# Design review: a minibinder against a pentatricopeptide repeat protein

The target is a pentatricopeptide repeat-containing protein from the flowering plant group Pentapetalae, and the sequence used may be a single domain of it. The site is a mostly helical surface that mixes leucines and alanines with arginines and histidines. The binder has 77 residues and meets this surface with its helices 1 and 3.

Target sequence: MVDLLSRSGRLKTAYELLKLMPVEPHARAWGALLGACKLHCNIEIGELVASKLLEIEPQNAGNYVLLSNIYAAAERWLDISLVRNKMKERGVKKIPGRSWISSEG

Starting design: SSSSSSSSIAEIFAKALIKLMEEVGGEVKDKEGIKEEYEKLYKKIEKLIKDNPNVSIEELYDLAIELIELLAKALQQ

Backbone model:
Amino acid sequence: MVDLLSRSGRLKTAYELLKLMPVEPHARAWGALLGACKLHCNIEIGELVASKLLEIEPQNAGNYVLLSNIYAAAERWLDISLVRNKMKERGVKKIPGRSWISSEG
Amino acid sequence: SSSSSSSSIAEIFAKALIKLMEEVGGEVKDKEGIKEEYEKLYKKIEKLIKDNPNVSIEELYDLAIELIELLAKALQQ
């Protein structure tokens, strides 16, 4: 049985529900959903959730790192460059000498 | 009592919330502590929607946020 497909459907349903809400009151829900998308390698939903979250919390470097990891898993290298440019545009600082891509695997 | 199809964003939202609620049940069934939180939330949502056909969407927002956070917590276990 493929539980991953069931989880993918659940993540999509959660995303659709969040889209019906005002953005600001549920920033933490978007953040939690992004973490789950990264953990389960759901690139489609993760990309959408991260885009919303980067608008809500533009100074949170962790969100940019999570999105980059999602794009790396999808081999979307150009999109990783765009994420880095967005970070630079917004003045979000990288933390030198620390691994941004966790090997929580 | 049924209202003449006020097809409000609240009705659309309530249907989506119920759908997610059912899907989260499948995710949490084997996660004892989370399942207990889910059952409490399930009862709140069901009562609010079933007993209050004119429920305000703002009341549903808070429950939806709790449900989504519960799903994310369950998926990280």
């Amino acid at each position: 049985m493929v539980d991953l497909l069931s989880r993918s459907g659940r993540l999509k349903t959660a995303y659709e529900l969040l889209k019906l809400m005002p953005v600001e009151p549920h920033a933490r829900a978007w953040g939690a959903l992004l973490g789950a998308c990264k953990l389960h390698c759901n690139i489609e939903i993760g990309e959408l959730v991260a885009s919303k979250l980067l608008e809500i919390e533009p100074q949170n470097a962790g969100n940019y790192v999570l999105l980059s990891n999602i794009y790396a898993a999808a081999e979307r290298w150009l999109d990783i460059s765009l994420v880095r440019n967005k970070m630079k545009e917004r003045g979000v600082k990288k933390i030198p000498g620390r691994s941004w891509i966790s090997s929580e695997g | 009592s049924s209202s003449s199809s006020s097809s409000s964003i609240a009705e659309i939202f309530a249907k989506a919330l119920i759908k997610l609620m059912e899907e989260v049940g499948g995710e949490v069934k084997d996660k004892e502590g989370i399942k207990e939180e889910y059952e409490k939330l399930y009862k709140k949502i069901e009562k609010l929607i079933k007993d209050n056909p004119n429920v305000s969407i703002e009341e549903l927002y808070d429950l939806a946020i709790e449900l989504i956070e519960l799903l994310a917590k369950a998926l990280q276990q």

All structures and binding outcomes here are computed, and none has been tested experimentally. Mutations always refer to the binder, and each variant is built on the best design so far and compared with it.

## 1. F13M/Y61F/I65V

In the starting design, binder F13 rests on target L17, L20 and M21. Binder Y61 lies against target M21 and P22, and binder I65 against target M21 and H26. Applied together, these mutations are predicted to strongly disfavor binding, and they are dropped.

The variant has no reliable docked structure to inspect. All three positions surround target M21, so losing a ring, a hydroxyl and a methyl group at once may loosen that patch. No single mutation can be blamed.

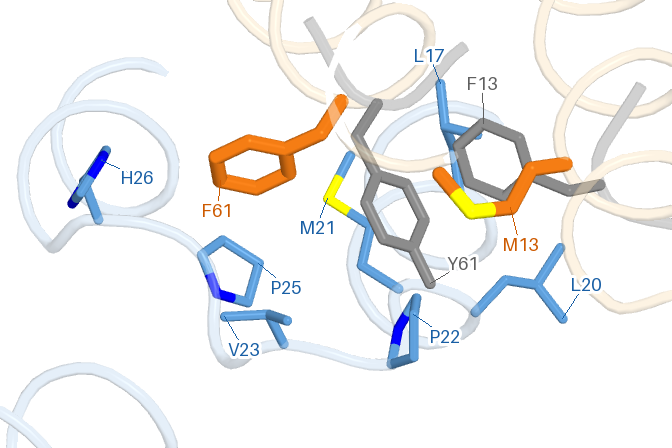
Y61F and F13M near target L17, L20, M21 and P22, with old side chains in gray, new ones in orange and target residues in blue. Only one of the repeated predictions is pictured each time, with dashes for its possible hydrogen bonds; some don't hold up in repeat predictions, and the text doesn't count them.

## 2. A16F/Y61F/A72M

Binder A16 only grazes target T13, L17 and L20. Binder Y61 contacts target M21 and P22, while binder A72 sits against target A32. The short version: predicted binding is much worse, so the starting design stays.

Again the complex cannot be modelled with confidence. Two alanines become much larger, and crowding is plausible where position 72 already meets the target. Y61F is common to this variant and the previous one, but it is not tested alone, so its role is unresolved.

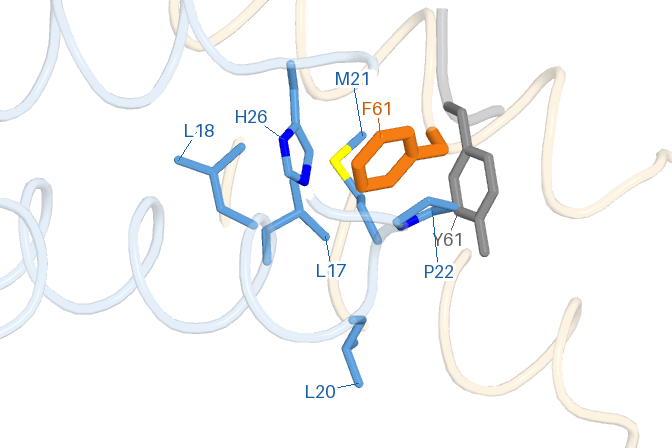
Y61F, with the variant laid onto the earlier design's pose, near target M21, P22 and H26.

## 3. I65A

Binder I65, a branched hydrophobic residue on helix 3, presses against target M21 and H26. Predicted binding with I65A improves, and this variant becomes the best design so far.

A65 keeps only the contact with target H26, but its neighbors gain. Binder Y61 now reaches target H26 and hydrogen-bonds to the backbone of target L20, and binder A64 meets target M21. Further along, binder L75 loses target A36. The likely explanation is that isoleucine holds this part of the helix away from the target, whereas alanine, which also suits a helix well, lets it settle.

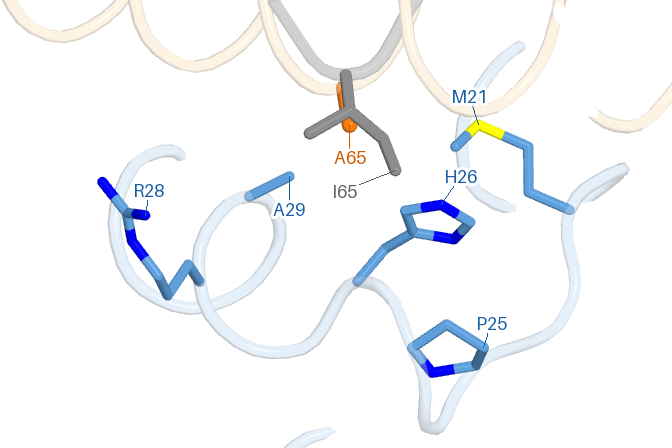
I65A beside target M21, H26, R28 and A29.

## 4. S5A/I12R/I68V

Binder S5 and I12 have no consistent contact with the target. Binder I68 now sits among target A14, L18 and A29. On this prediction, S5A/I12R/I68V would make binding stronger, and all three mutations are carried forward with I65A.

V68 keeps the same partners with a smaller side chain, R12 lies against target L20, and A5 remains clear of the target. Binder A16 gains target L17, while binder L20 loses it and binder Y61 gives up its hydrogen bond to the backbone of target L20. A closer fit around valine or the added reach of arginine could contribute, but the credit belongs to the set.

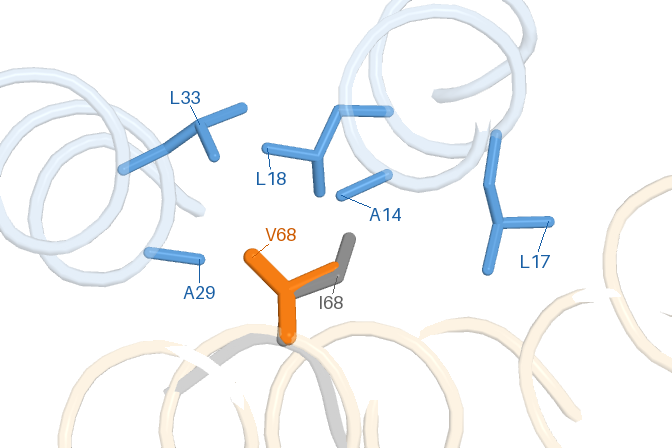
I68V among target A14, L17, L18, A29 and L33.

## 5. A65V/L71M/Q76E

Binder A65 touches target H26, binder L71 lies along target R10, and binder Q76 rests on target L39. Against the target, this combination is expected to make a much worse binder, and it is not kept.

V65 adds contacts with target M21 and A29, M71 adds target A14, and E76 stays on target L39. Meanwhile binder D62 loses a hydrogen bond to target H26, and binder E69 loses target A29. Extra contacts need not mean a better fit. Renewed bulk at 65 may lift the helix, which would agree with variant 3, although the other two mutations could also be responsible.

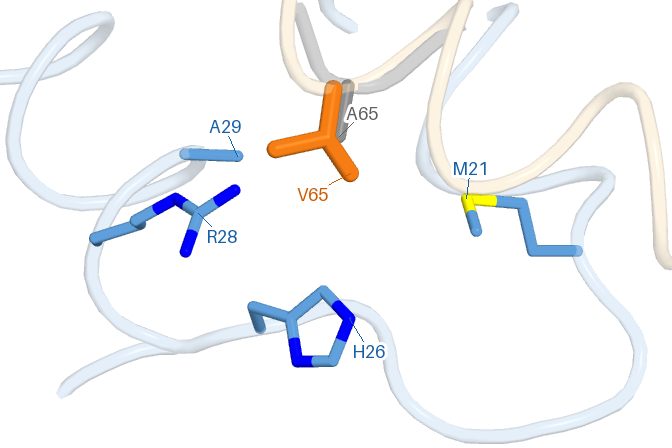
A65V beside target M21, H26, R28 and A29.

## 6. A72E

The methyl group of binder A72 sits against target A32. The computed call for A72E is that binding is sharply down, so alanine stays.

No dependable binding arrangement emerges. Glutamate probably brings both too much bulk and a poorly solvated charge to a close, nonpolar contact. A shortage of room would also fit variant 2, which has methionine here.

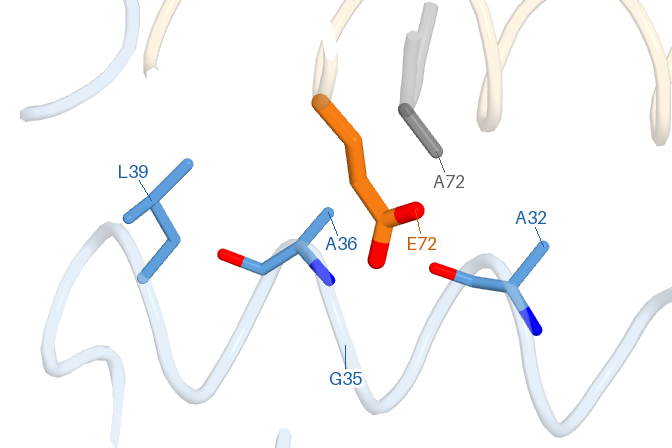
A72E near target A32, G35, A36 and L39.

## 7. N52V

Binder N52 lies in a loop and has no lasting contact with the target. Applied to the best design so far, N52V is predicted to be binding-neutral and is not adopted.

V52 also stays away from the target. Binder L20 regains its contact with target L17, to no evident benefit. The loop position is presumably too remote for a polar-to-hydrophobic change to matter.

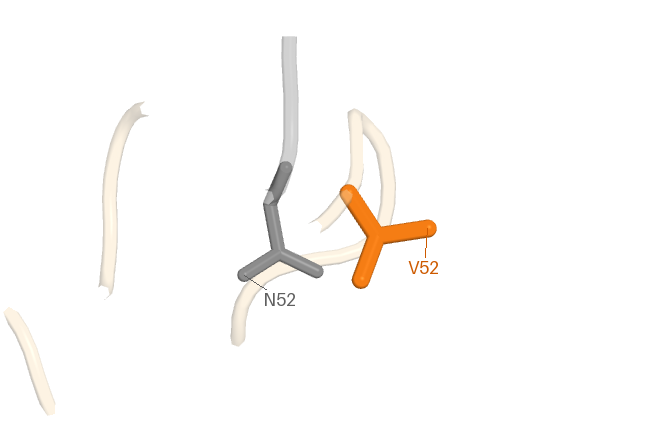
N52V, with no target residue close enough to be drawn.

## 8. R12E

Binder R12 leans on target L20, and this mutation reverses its charge. In short, R12E is expected to bring no change in binding, and arginine is retained.

E12 only brushes target L20. Neither the positive charge nor that packing appears to matter much, which argues against the arginine contact as the main source of the gain in variant 4.

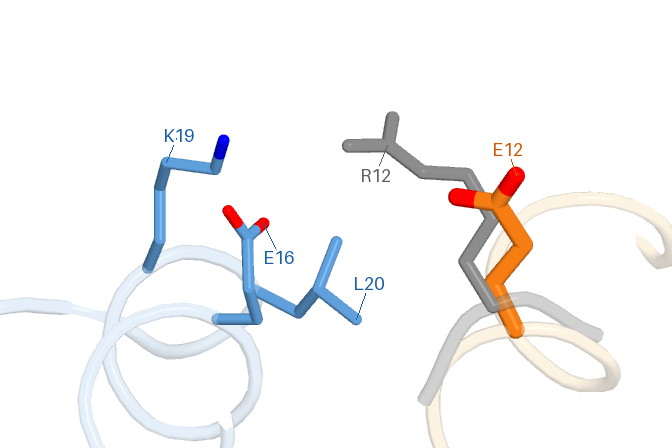
R12E near target E16, K19 and L20.

## 9. E27K

Binder E27 lies against target R10 and forms a salt bridge with it. Modelled binding with E27K worsens greatly, and the mutation is rejected.

The variant finds no convincing placement on the target. Lysine removes the salt bridge and puts a positive charge near target R10 and R7, so lost attraction and added repulsion probably act together. The contrast with position 12 suggests that charge matters most where it has a direct partner.

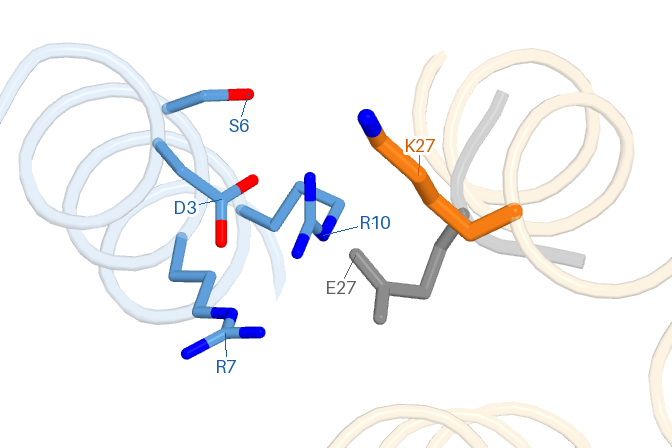
E27K near target D3, S6, R7 and R10.

## 10. Q76I

Binder Q76, next to the C-terminus, contacts target L39. On this prediction, Q76I would leave binding about the same, so glutamine remains.

I76 also contacts target L39, while binder L75 stops packing against target H40. Isoleucine might seem the better partner for a leucine, but any benefit may be small at the end of a helix, or offset by the neighboring loss.

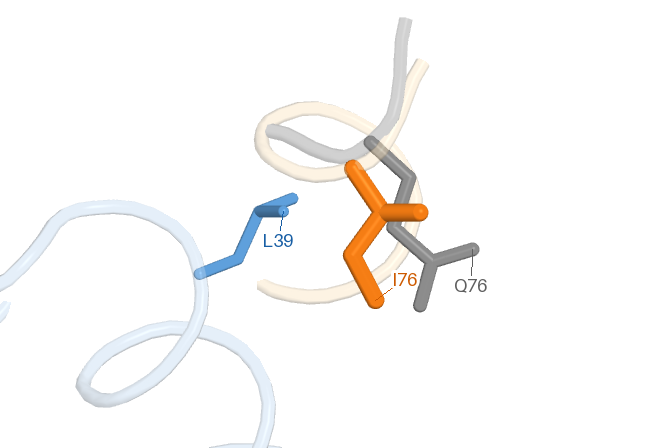
Q76I beside target L39.

## 11. A64M

Binder A64 sits against target L17 and M21. Against the target, A64M is predicted to make for a far worse binder, and it is discarded.

No well-defined complex is obtained. Methionine suits these hydrophobic neighbors chemically, so size is the likelier problem. Alanine seems to fill the available space already, and a long side chain would push the helices apart.

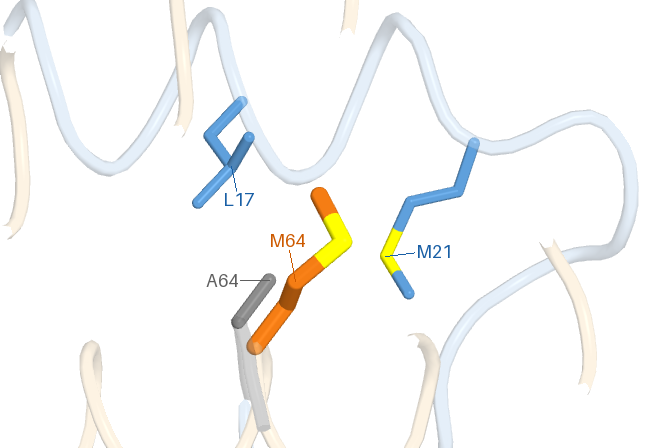
A64M beside target L17 and M21.

## 12. A16W/Y61R/E69I

Binder A16 touches target L17, and binder Y61 covers target M21, P22 and H26. Binder E69 lies against target R28 and A29 and forms a salt bridge with that arginine. The call for A16W/Y61R/E69I is that predicted binding is flat, and the best design so far stands.

The binder shifts on the target. W16 spreads over target L17, L18, L20, M21 and P22 and hydrogen-bonds to the backbone of target L17. R61 contacts target M21, V23 and H26 and hydrogen-bonds to the backbone of target E24. I69 rests on target R28 and A32 with no salt bridge.

Binder F13 trades target L17 and L20 for V23, which binder I57 also reaches. Binder R12 leaves target L20, and binder L20 regains target L17. Gains and losses appear to balance in the new arrangement, so this does not show that each mutation is harmless alone.

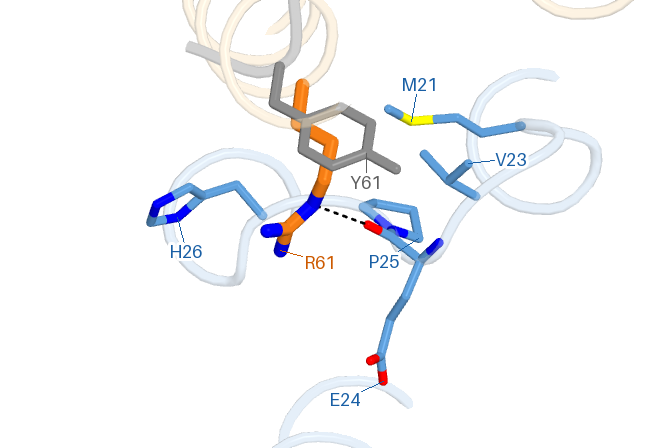
Y61R, with the old binder laid onto the new pose, near target M21, V23, E24 and H26.

## 13. E27K/E69D/L75Y

Binder E27 and E69 form salt bridges with target R10 and R28, respectively. Binder L75 nestles among target R7, L11 and H40 and has a backbone hydrogen bond with that histidine. Applied to the best design so far, the set is predicted to disfavor binding heavily and is not carried forward.

The modelled placement is too uncertain to give contacts. E27K alone produces a large drop in variant 9 and could account for this one. Little can therefore be learned about the shorter acid at 69 or the larger ring at 75.

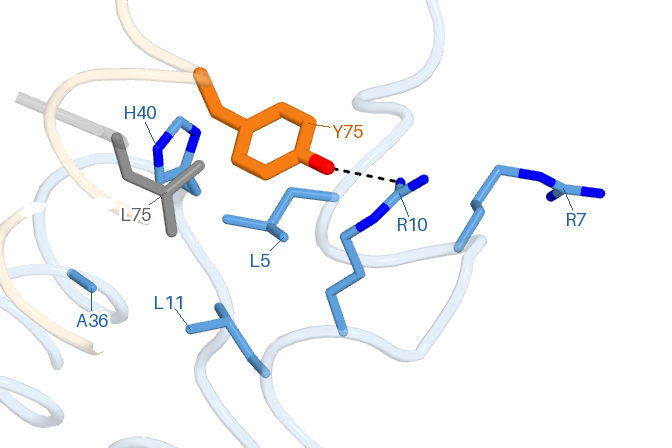
L75Y among target R7, R10, L11, A36 and H40.

## 14. E27Q

Binder E27 pairs with target R10, and glutamine offers nearly the same shape without the charge. The short version for E27Q: predicted binding is much weaker, so glutamate stays.

Q27 hydrogen-bonds to target R10, but the salt bridge is gone, as is the backbone hydrogen bond between binder E23 and that arginine. Binder D62 also loses target H26 and binder E69 loses target A29, while binder L20 regains target L17. Taken with E27K, this points to the negative charge itself as the important feature, since a neutral hydrogen bond does not replace it.

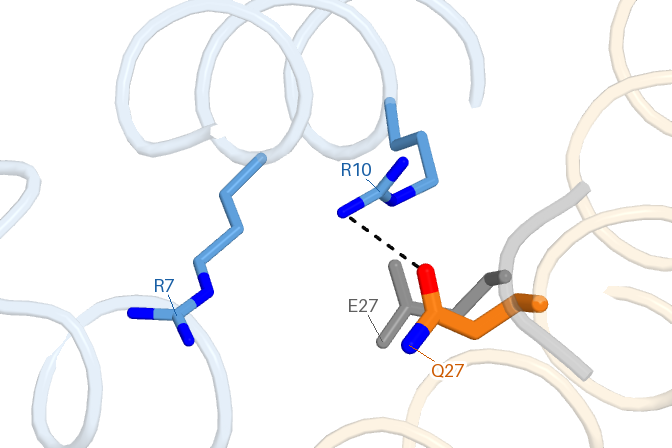
E27Q beside target R7 and R10.

## 15. D62S

Binder D62 hydrogen-bonds to target H26. Predicted binding with D62S holds, and the best design so far is unchanged.

The shorter S62 makes only glancing contact with the histidine, and binder L20 again picks up target L17. The hydrogen bond appears dispensable, perhaps because water can satisfy both partners. Its loss is thus unlikely to explain the large drops in variants 5 and 14.

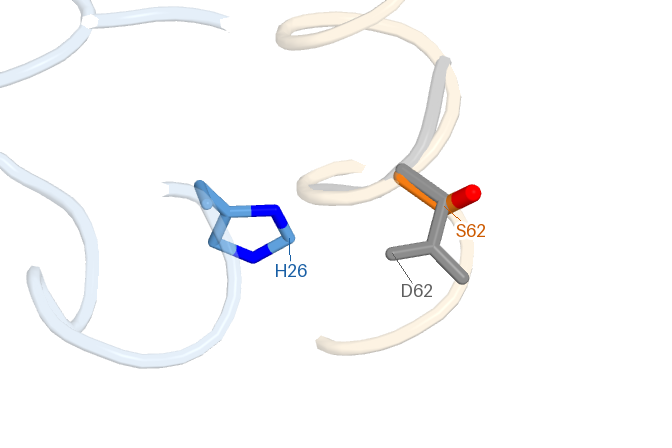
D62S beside target H26.

## 16. F13L/V68E/L75T

Binder F13 covers target L17, L20 and M21, and binder V68 fits among target A14, L18 and A29. Binder L75 contacts target R7, L11 and H40. On this prediction, F13L/V68E/L75T would make binding far weaker, and none of the mutations is kept.

No trustworthy docked structure results. Burying glutamate in the nonpolar pocket at 68 is a plausible cause, but the smaller side chains at 13 and 75 may also give up useful packing. Their effects cannot be separated.

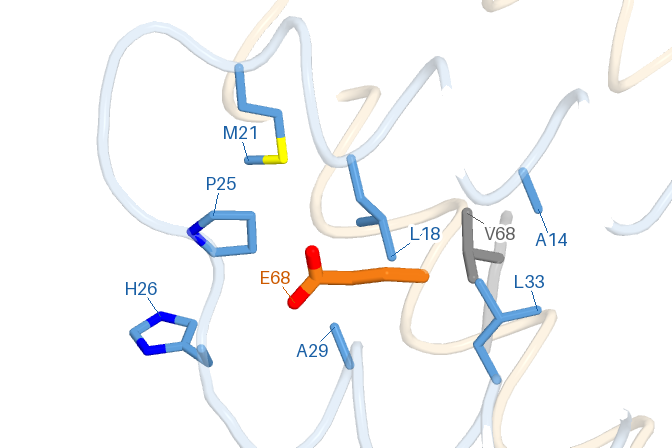
V68E among target A14, L18, M21, A29 and L33.

## 17. A16G

Binder A16 touches target L17 with its methyl group. Against the target, A16G is expected to make an essentially unchanged binder, and alanine is retained.

G16 only skims target T13 and L17, while binder L20 regains target L17. The methyl group seems to contribute little, or the nearby leucine makes up for it. With tryptophan also accommodated in variant 12, this position looks fairly permissive.

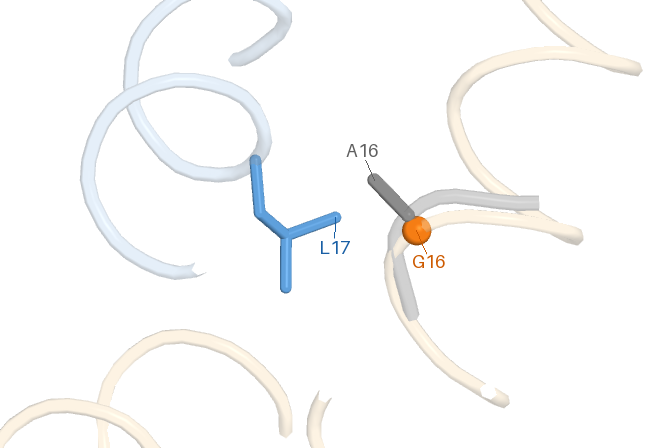
A16G beside target L17.

## 18. F13Y/E23W/L75E

Binder F13 rests on target L17, L20 and M21, and binder L75 on target R7, L11 and H40. Binder E23 lies against target R10 and T13, with a backbone hydrogen bond to the arginine and a further hydrogen bond to the threonine. The computed call for this set is that binding is steeply down, and it is rejected.

The variant has no credible bound arrangement. Tryptophan may disrupt the polar contacts at 23, while the added hydroxyl at 13 and the charge at 75 both face hydrophobic residues. Any of these could contribute.

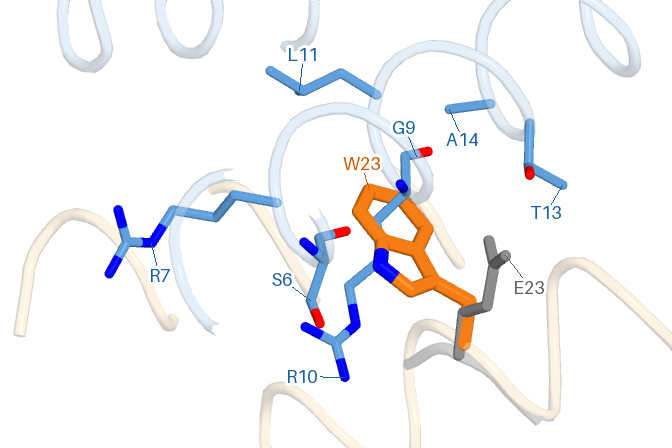
E23W, with the variant laid onto the earlier design's pose, near target R7, R10, T13 and A14.

## The best design and what the target wants

The best design overall is variant 4, which carries S5A/I12R/I65A/I68V. It is predicted to bind far better than the starting design, and its interface is modelled with confidence.

Final design: SSSSASSSIAERFAKALIKLMEEVGGEVKDKEGIKEEYEKLYKKIEKLIKDNPNVSIEELYDLAAELVELLAKALQQ

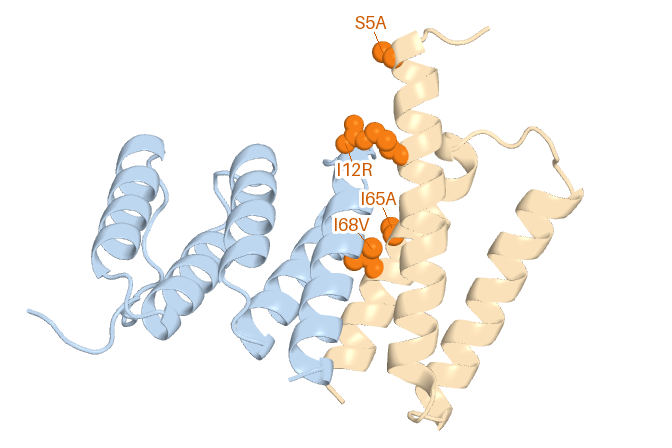
The whole final complex, with the target in pale blue, the binder in pale orange and side chains that differ from the start as orange spheres.

The predictions favor small, nonpolar side chains where helix 3 meets the target: alanine at binder positions 64, 65 and 72, facing target L17, M21, H26 and A32. Single mutations support each of these. Valine suits position 68, among target A14, L18 and A29, though its benefit is not isolated.

They also favor a negative charge at binder position 27, paired with target R10. Binder E23 adds hydrogen bonds to target R10 and T13, and binder F13, Y61 and L75 supply broader packing. These four are sensible to keep, but they change only in combinations, so their individual importance is uncertain. The salt bridge from binder E69 to target R28 can be lost without a predicted net cost in one shifted arrangement.

Binder positions 12, 16, 52, 62 and 76 tolerate the single substitutions tried, with no predicted gain. The changes to avoid, on these predictions, are added bulk at 64, 65 or 72, acidic residues against the nonpolar surfaces at 72 and probably 68, and a neutral or positive residue at 27.